# Fitting a helical minibinder to TerD

How does a small helical protein cover a surface where oily side chains lie among charged groups and exposed backbone? This site on the tellurium resistance protein TerD from Serratia marcescens poses that problem: burying hydrophobic groups is generally favorable, but burying polar ones is costly unless they find partners. Every structure and binding outcome here is a computational prediction, and none comes from an experiment.

Target sequence: MSVSLSKGGNVSLSKAAPSMKNVLVGLGWDARSTDGQDFDLDASAFLLASNGKVRGDSDFIFYNNLTSSDGSVTHTGDNRTGEGDGDDESLKIKLDAVPSEVDKIIFVVTIHDAQARRQSFGQVSGAFIRLVNDDNQTEVARYDLTEDASTETAMLFGELYRHNGEWKFRAVGQGYAGGLASVCAQYGINAS

Starting binder, 63 residues: SEEEQENQVILAFANMFQRNMAKAKKKGEDSPEAVEKKMRGFVAMFDSDEAREKLKEEIRKRQ

Predicted structure:
């Protein structure tokens, strides 16, 4: 049975799925808007070192950089929306391939053209992040984001992180007012 | 400063675009239409018109 997480809650993957090596991270949302243009959302991931920053821009995984340089994290693109129930985008993670320098992998969803469409995460419903043991296709954990009066256009849904030699997952639900650029800047994307 | 950090993100995206184009050129996938589509995809990652125009300019400088 899947562990349902509240905002800020966490679960040990070694306890919830002791033999899991391959994780599918599924992200979903209701793309239907009540009185405007439908939402166009994209999922991305950042592989973060112990200083809380990417090691280089190749650790920013999105639709124009689908696989981390080490091969541990792969964005599956949009083709998964026609096969899995409810997941609009997904990423696959080979836990044993994640370099030891990487402490954390965060999963961020952003709204395309949000400013022009006057959209924010306060208007999005049905948003969730879930972890699936890709070795046997069982859901291990799930976080359903509750709506709040957010004006942000980028949202950190959840994170995988190392703690005492094991992987854990945390439900986050934190918004970013400056959108994707703000997230990129905060997590160390730069030209230097 | 926030402005300096945003500018650094824009420059990073321009560098990523150039690396993507170099890979596409080696594979023969760099038709003018494909290049334009890829550029629009990178530009669309930014919400503000100001940031989008800055990225377009930085991409032009690298061509």
């Amino acid at each position: 049975m899947s562990v349902s997480l509240s905002k800020g809650g966490n679960v040990s993957l070694s306890k919830a799925a002791p033999s899991m090596k391959n994780v599918l991270v599924g992200l979903g949302w209701d793309a239907r808007s009540t009185d405007g243009q439908d939402f166009d959302l994209d999922a991305s991931a950042f592989l973060l070192a112990s200083n809380g920053k990417v090691r280089g821009d190749s650790d920013f995984i999105f639709y124009n950089n689908l696989t981390s340089s080490d091969g541990s994290v792969t964005h599956t693109g949009d083709n998964r929306t026609g096969e899995g129930d409810g997941d609009d985008e997904s990423l696959k993670i080979k836990l044993d391939a994640v370099p030891s320098e990487v402490d954390k992998i965060i999963f961020v969803v952003t709204i395309h053209d949000a400013q022009a469409r006057r959209q924010s995460f306060g208007q999005v419903s049905g948003a969730f992040i879930r972890l699936v043991n890709d070795d046997n296709q069982t859901e291990v954990a799930r976080y359903d984001l509750t709506e709040d009066a957010s004006t942000e256009t980028a949202m950190l849904f959840g994170e995988l992180y190392r703690h005492n030699g094991e992987w854990k997952f945390r439900a986050v639900g934190q918004g970013y007012a400056g959108g994707l650029a703000s997230v990129c800047a905060q997590y160390g994307i730069n030209a230097s | 400063s926030e402005e300096e950090q945003e500018n650094q993100v824009i420059l990073a995206f321009a560098n990523m675009f150039q690396r993507n184009m170099a890979k596409a050129k080696k594979k023969g996938e760099d038709s003018p239409e494909a290049v334009e589509k890829k550029m629009r995809g990178f530009v669309a990652m930014f919400d503000s018109d100001e940031a989008r125009e800055k990225l377009k300019e930085e991409i032009r400088k690298r061509q």

Initially, the binder's helix 1 meets target D57, F60, F62 and the stretch from C184 to A191. Helix 2 covers target F62, Y63 and N64, while the following loop and helix 3 reach target D113 to Q115. Each candidate carries several replacements and is compared with the baseline, the best design so far.

## Q5L/M16K/A44Y/D47H

What follows from changing helix 1, helix 2 and the loop together? Computed binding goes down sharply, and the model cannot place the binder reliably. Binder M16 had rested against target D57 and F62, and binder D47 had hydrogen-bonded to the target's A114 backbone. Binder Q5 and A44 made only glancing contact. Disturbing the established contacts may be the cost, though no single replacement can be blamed.

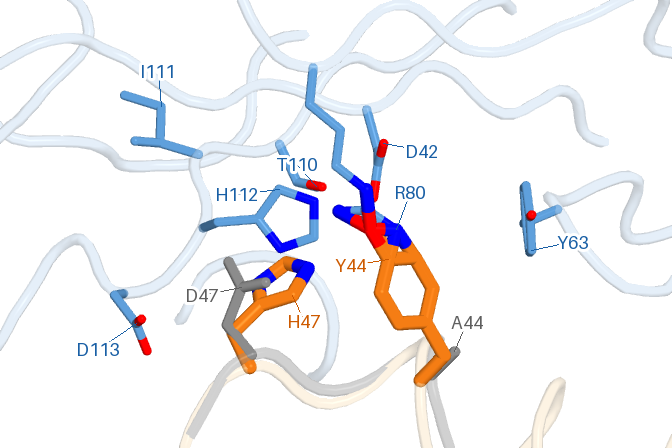
D47H and A44Y near target Y63, H112 and D113, with the old binder overlaid on the new pose, old side chains gray, new ones orange and target residues blue. In every panel, a dashed line is a polar contact in that particular model; the discussion ignores those that don't recur across predictions.

## Q8Y/A12F/K38H/F42S

How do two added rings in helix 1 fare alongside histidine and serine in helix 2? The candidate scores far below the baseline, with no trustworthy binding arrangement. Binder Q8 and A12 had lain against target N190, binder K38 had hydrogen-bonded to target N64, and binder F42 had covered target F62 and N64. Crowding one patch while uncovering another is a plausible cause.

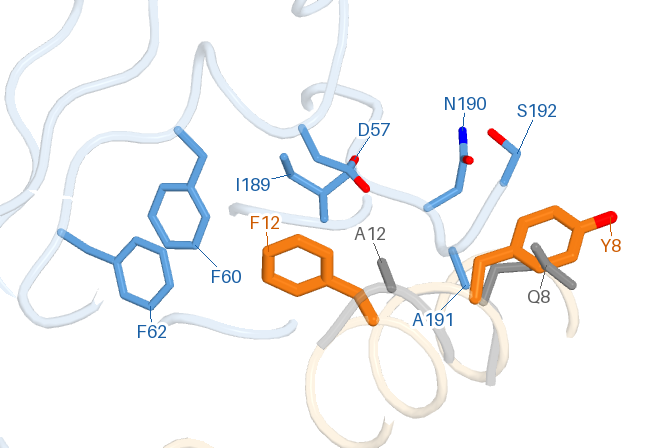
A12F and Q8Y with target D57, I189, N190 and A191.

## N15W/M16K/R19K/D47S

Does the site suit tryptophan and two lysines in helix 1, plus serine in the loop? By the model, this candidate is much less likely to bind, and its placement is uncertain. Lysine could in principle preserve binder R19's salt bridge to target D57. At binder position 16, however, it puts a charge where methionine met the target's F62 ring, a possible mismatch.

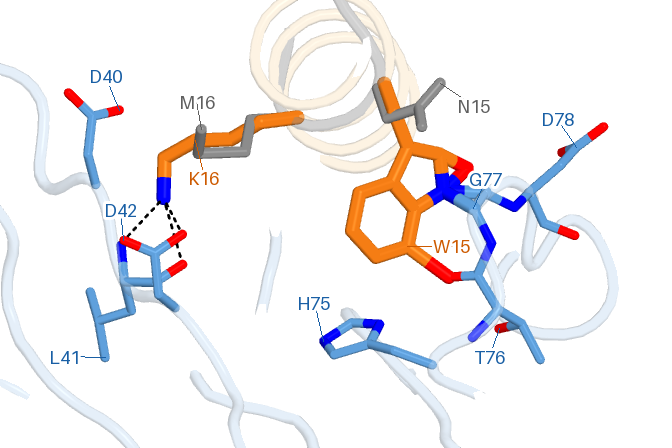
N15W and M16K near target D40, D42 and H75, with the old binder overlaid on the new pose.

## R19N/N20T/M45F/R52K

What happens when replacements span all three helices? Computed binding stays about level, so the baseline stands. Binder N19 gives up the salt bridge to target D57, while binder K52 keeps the one to target D113. Binder F45 retains methionine's partners and also reaches target D42 and H112. Gains may offset losses, or these changes may each matter little.

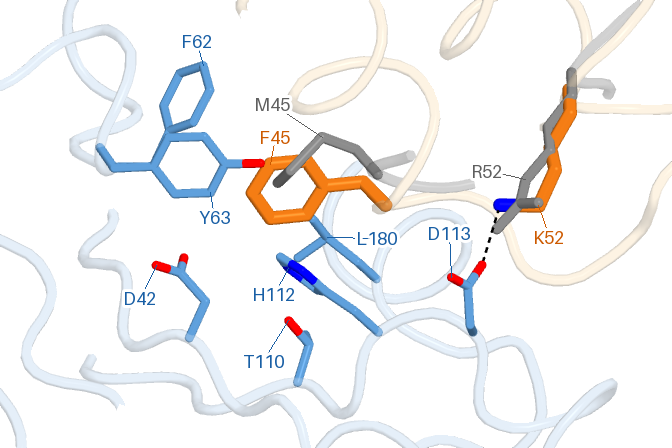
M45F and R52K with target F62, Y63, H112, D113 and L180.

## Q8L/V9L/F42M

What do two leucines in helix 1 and a methionine in helix 2 bring? The result is far inferior by the score. Binder L9 still meets target C184, and binder M42 still covers target F62 and N64. Binder position 8, however, loses both hydrogen bonds to the target's A191 backbone. Leucine's side chain cannot hydrogen-bond, which may make it a poor neighbor for this loop.

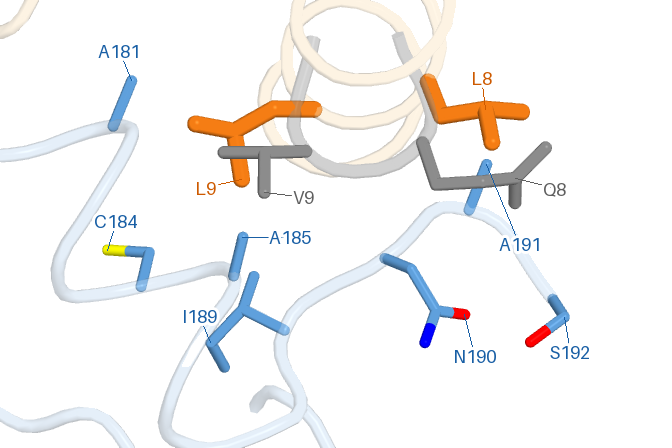
V9L and Q8L with target C184, I189, N190 and A191.

## Q5Y/F13V/K38T/F42N

How does shrinking three interface side chains, while adding a peripheral tyrosine, affect the prediction? Computed binding goes down. In helix 1, binder V13 no longer reaches target F60 and C184. In helix 2, binder N42 hydrogen-bonds with target Y63 and N64, but binder T38 loses lysine's bond to N64, and binder M45 leaves target F62. The new polar contacts apparently do not repay the lost hydrophobic burial.

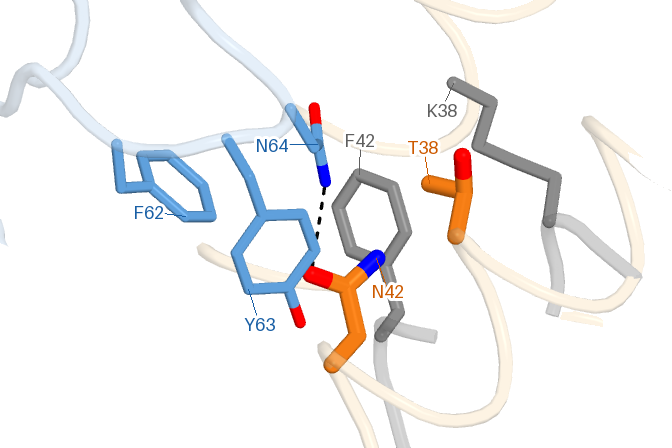
F42N and K38T with target F62, Y63 and N64.

## F13L/N15F/M16R

What comes of remodelling the middle of helix 1? The candidate scores far below the baseline and has no dependable docked position. Binder F13 and M16 had covered target F60 and F62, respectively, whereas binder N15 only grazed target A191. Arginine might pair with nearby target D57, but its charge could be awkward over the aromatic patch.

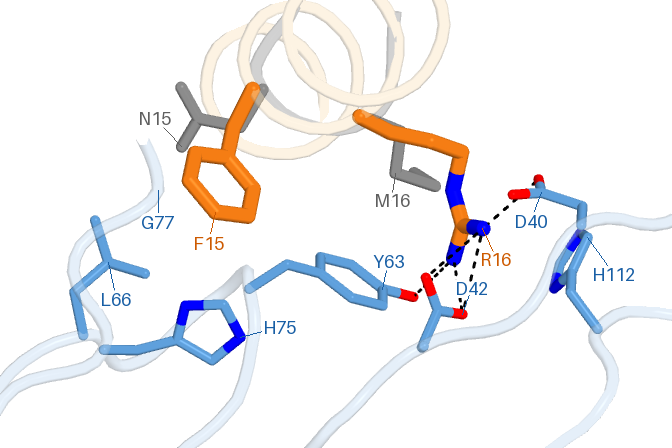
M16R and N15F near target D40, D42 and Y63, with the old binder overlaid on the new pose.

## Q8S/A12F/M16H

Can helix 1 trade bulk between positions 8 and 12 while taking histidine at 16? Computed binding drops steeply. Binder S8 keeps the hydrogen bonds to target A191, and binder F12 adds contacts with target D57 and I189. Binder H16, though, loses target D57 and only brushes F62. The phenylalanine may crowd the site, or histidine may fill methionine's space poorly.

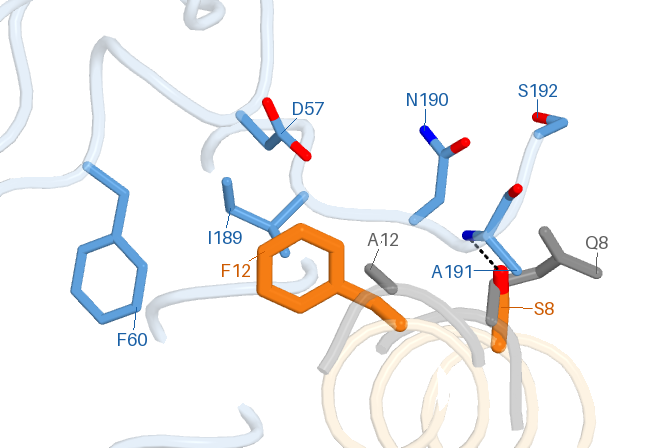
A12F and Q8S with target D57, I189, N190 and A191.

## M39I/G41E/F42Y

What is the effect of three replacements confined to helix 2? Computed binding goes up, and all three enter the baseline. Binder E41 keeps glycine's backbone hydrogen bond to target Y63, now also resting against that residue and hydrogen-bonding to target N64. Binder Y42 retains target N64 but loses F62, and binder I39 has no lasting target contact. A side chain at position 41 plausibly helps, although its effect is not isolated.

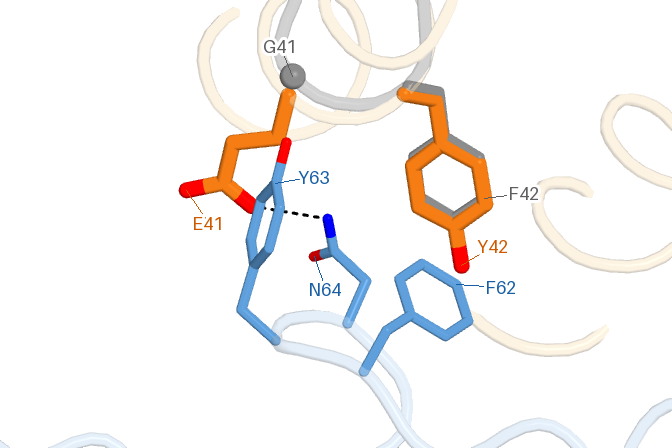
G41E and F42Y with target F62, Y63 and N64.

## F13M/E41S/A44N/D47E

How do methionine in helix 1, small polar residues in helix 2 and a longer acid in the loop compare? This candidate is superior by the score and becomes the baseline. Binder D47 had only skimmed the target in the preceding baseline, whereas E47 hydrogen-bonds to target T153 and lies against Q115 and G178. Binder N44 adds a hydrogen bond to target H112, and S41 preserves glutamate's contacts. Binder M13 keeps target F60 but releases C184, while binder M45 gains target F60 and a backbone bond to A181. Better reach to polar partners may contribute.

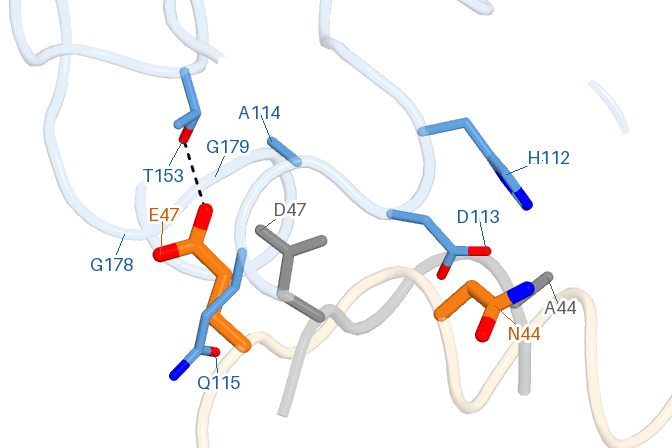
D47E and A44N with target H112, Q115, T153 and G178.

## A12Q/R19H/N44E/M45L

Where does a pair of replacements in each of the first two helices lead? Binding becomes much less likely, by the model. Binder Q12 gains a hydrogen bond to target D57, but binder H19 loses the salt bridge there. Binder E44 drops the hydrogen bond to target H112, and binder L45 lacks methionine's contact with target F60 and backbone bond to A181. Branched leucine may seat helix 2 differently, though any of these losses could matter.

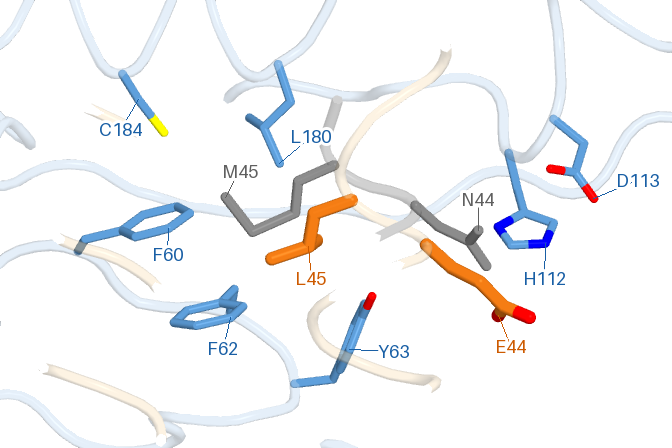
M45L and N44E with target F60, F62, H112 and L180.

## Q18E/K23A/I39R/Y42F

What if three positions away from the interface change as position 42 returns to phenylalanine? The candidate scores slightly above the baseline and takes its place. Binder positions 18 and 23 in helix 1 and 39 in helix 2 make no persistent target contact before or after. Binder F42 meets target N64 as tyrosine did. The contacts do not explain this small gain.

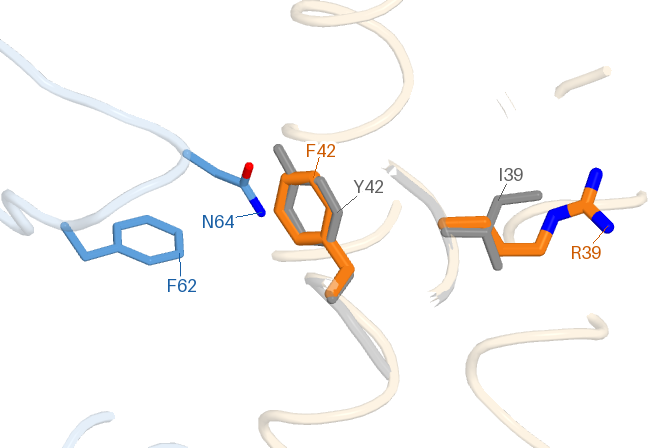
Y42F and I39R with target F62 and N64.

## F17H/R40E/K61R

Does one replacement in each helix shift the prediction? Computed binding is essentially unchanged, and the baseline is kept. None of these binder positions steadily engages the target with either side chain, which may be why even the charge reversal at 40 appears tolerated.

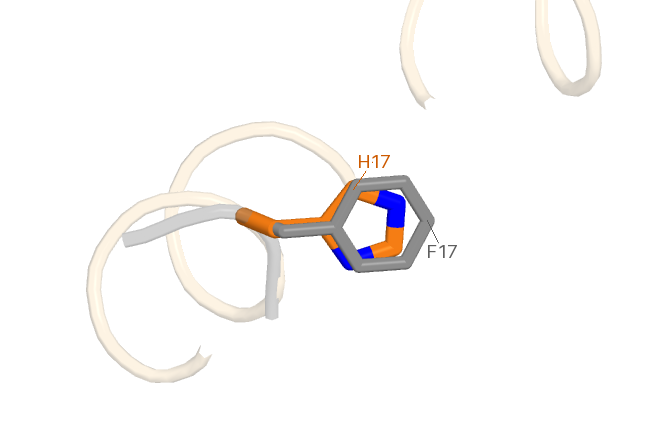
F17H, with no target residue near enough to draw.

## M13F/R19A/R39K/E47N

How does restoring F13 fare together with alanine at 19, lysine at 39 and asparagine in the loop? The combination is inferior by the score. Binder F13 regains target C184, and binder position 39 stays off the interface. Binder A19 cannot form the salt bridge to target D57. Binder N47 hydrogen-bonds to target T153 and the A114 backbone but leaves Q115, G178 and G179. These losses may outweigh the recovered packing.

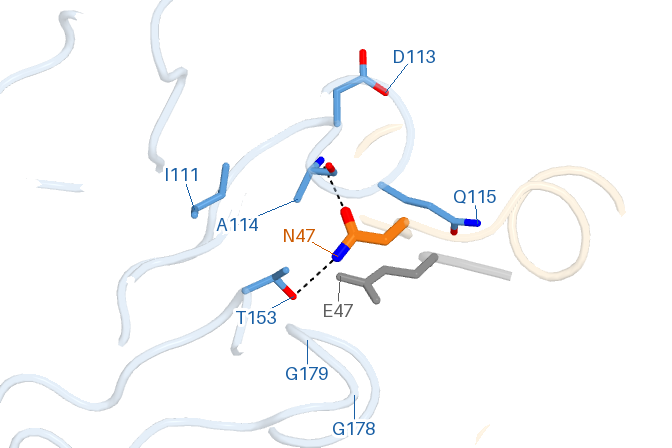
E47N with target A114, Q115, T153, G178 and G179.

## Q8Y/M16K/S41R/E47N

What results from adding a ring and two positive charges to the helices while neutralizing position 47? Computed binding falls a long way, and no reliable complex emerges. All four original residues had target partners: Q8 had A191, M16 had D57, F62 and N65, S41 had Y63 and N64, and E47 had Q115 and T153. Lysine at binder position 16 is again a suspect, but it never appears alone.

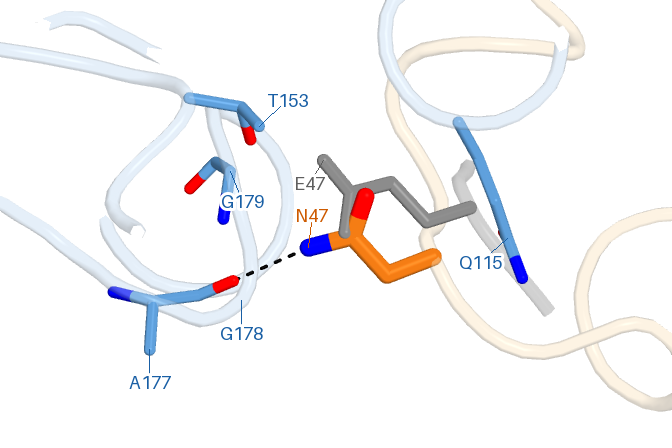
E47N with target Q115, T153, A177, G178 and G179.

## M13L/M16T/N44S/E47Y

Do shorter helical side chains go well with an aromatic residue in the loop? The candidate lands far below the baseline in score. Binder Y47 spreads across target D113 to Q115 and hydrogen-bonds to the target's I111 backbone. Meanwhile, binder L13 and T16 only graze target F60 and F62, and binder S44 hardly reaches target H112. Broader loop contact seems unable to compensate for looser helix packing.

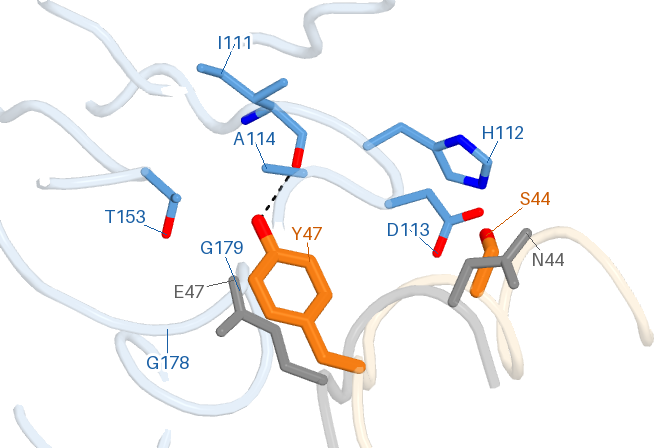
E47Y and N44S with target I111, H112, D113 and T153.

## R19K/S41T/E47N

How do two conservative helical replacements combine with asparagine in the loop? The model finds this candidate less likely to bind, so the baseline remains. Binder K19 keeps the salt bridge to target D57, and binder T41 keeps serine's contacts with target Y63 and N64. Binder N47 loses the hydrogen bonds to target Q115 and T153, making the shorter, uncharged side chain the likeliest cause.

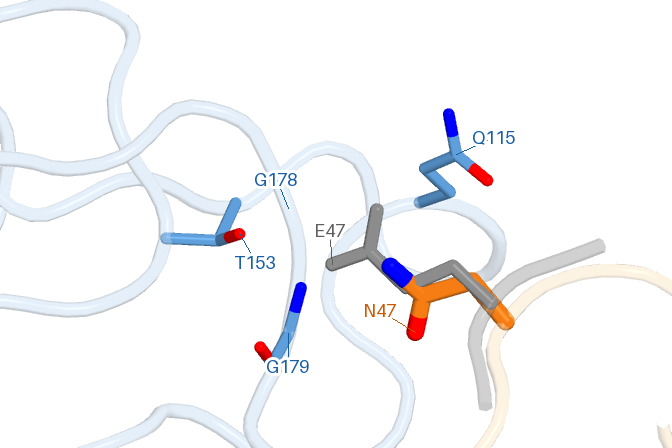
E47N with target Q115, T153, G178 and G179.

## The design carrying F13M/Q18E/K23A/M39R/G41S/A44N/D47E

The best design overall is the baseline established by Q18E/K23A/I39R/Y42F. It scores far above the starting binder, and its interface is predicted with confidence.

Final sequence: SEEEQENQVILAMANMFERNMAAAKKKGEDSPEAVEKKRRSFVNMFESDEAREKLKEEIRKRQ

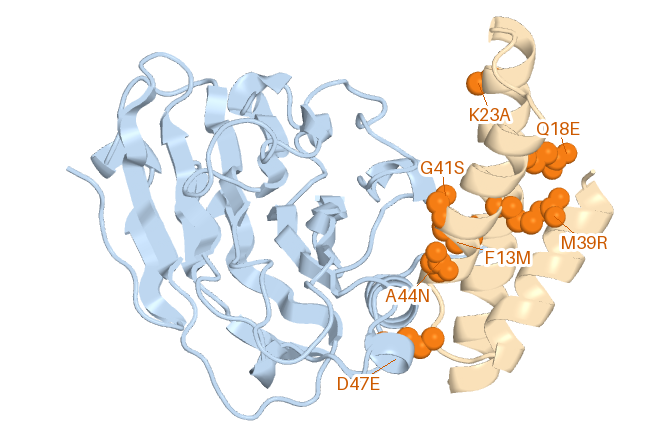
The whole final complex, with the target pale blue, the binder pale orange and side chains that differ from the start as orange spheres.

## What TerD asks of a binder

The predictions favor a hydrophobic center bordered by polar contacts, although grouped replacements make each positional preference an inference. Binder M13, M16 and M45 cover target F60, F62 and L180, with binder V9 and F46 against the target helix spanning A181 to A185. Sizeable nonpolar side chains suit the center, and phenylalanine also appears workable at binder positions 13 and 45.

Around it, the model favors binder Q8 for the target's A191 backbone, serine or glutamate at 41 for target Y63 and N64, asparagine at 44 beside target H112, and glutamate at 47 for target Q115 and T153. Binder K38 and an aromatic residue at 42 also meet target N64. Binder R19 and R52 pair with target D57 and D113, respectively, though one candidate loses the first bridge without a net penalty.

Above all, the predictions argue against replacing binder M16 with charged or polar residues, since every candidate that does so scores far lower. They also disfavor combinations that enlarge A12, put leucine or tyrosine at 8, shorten 13 to valine or leucine, or exchange E47 for asparagine.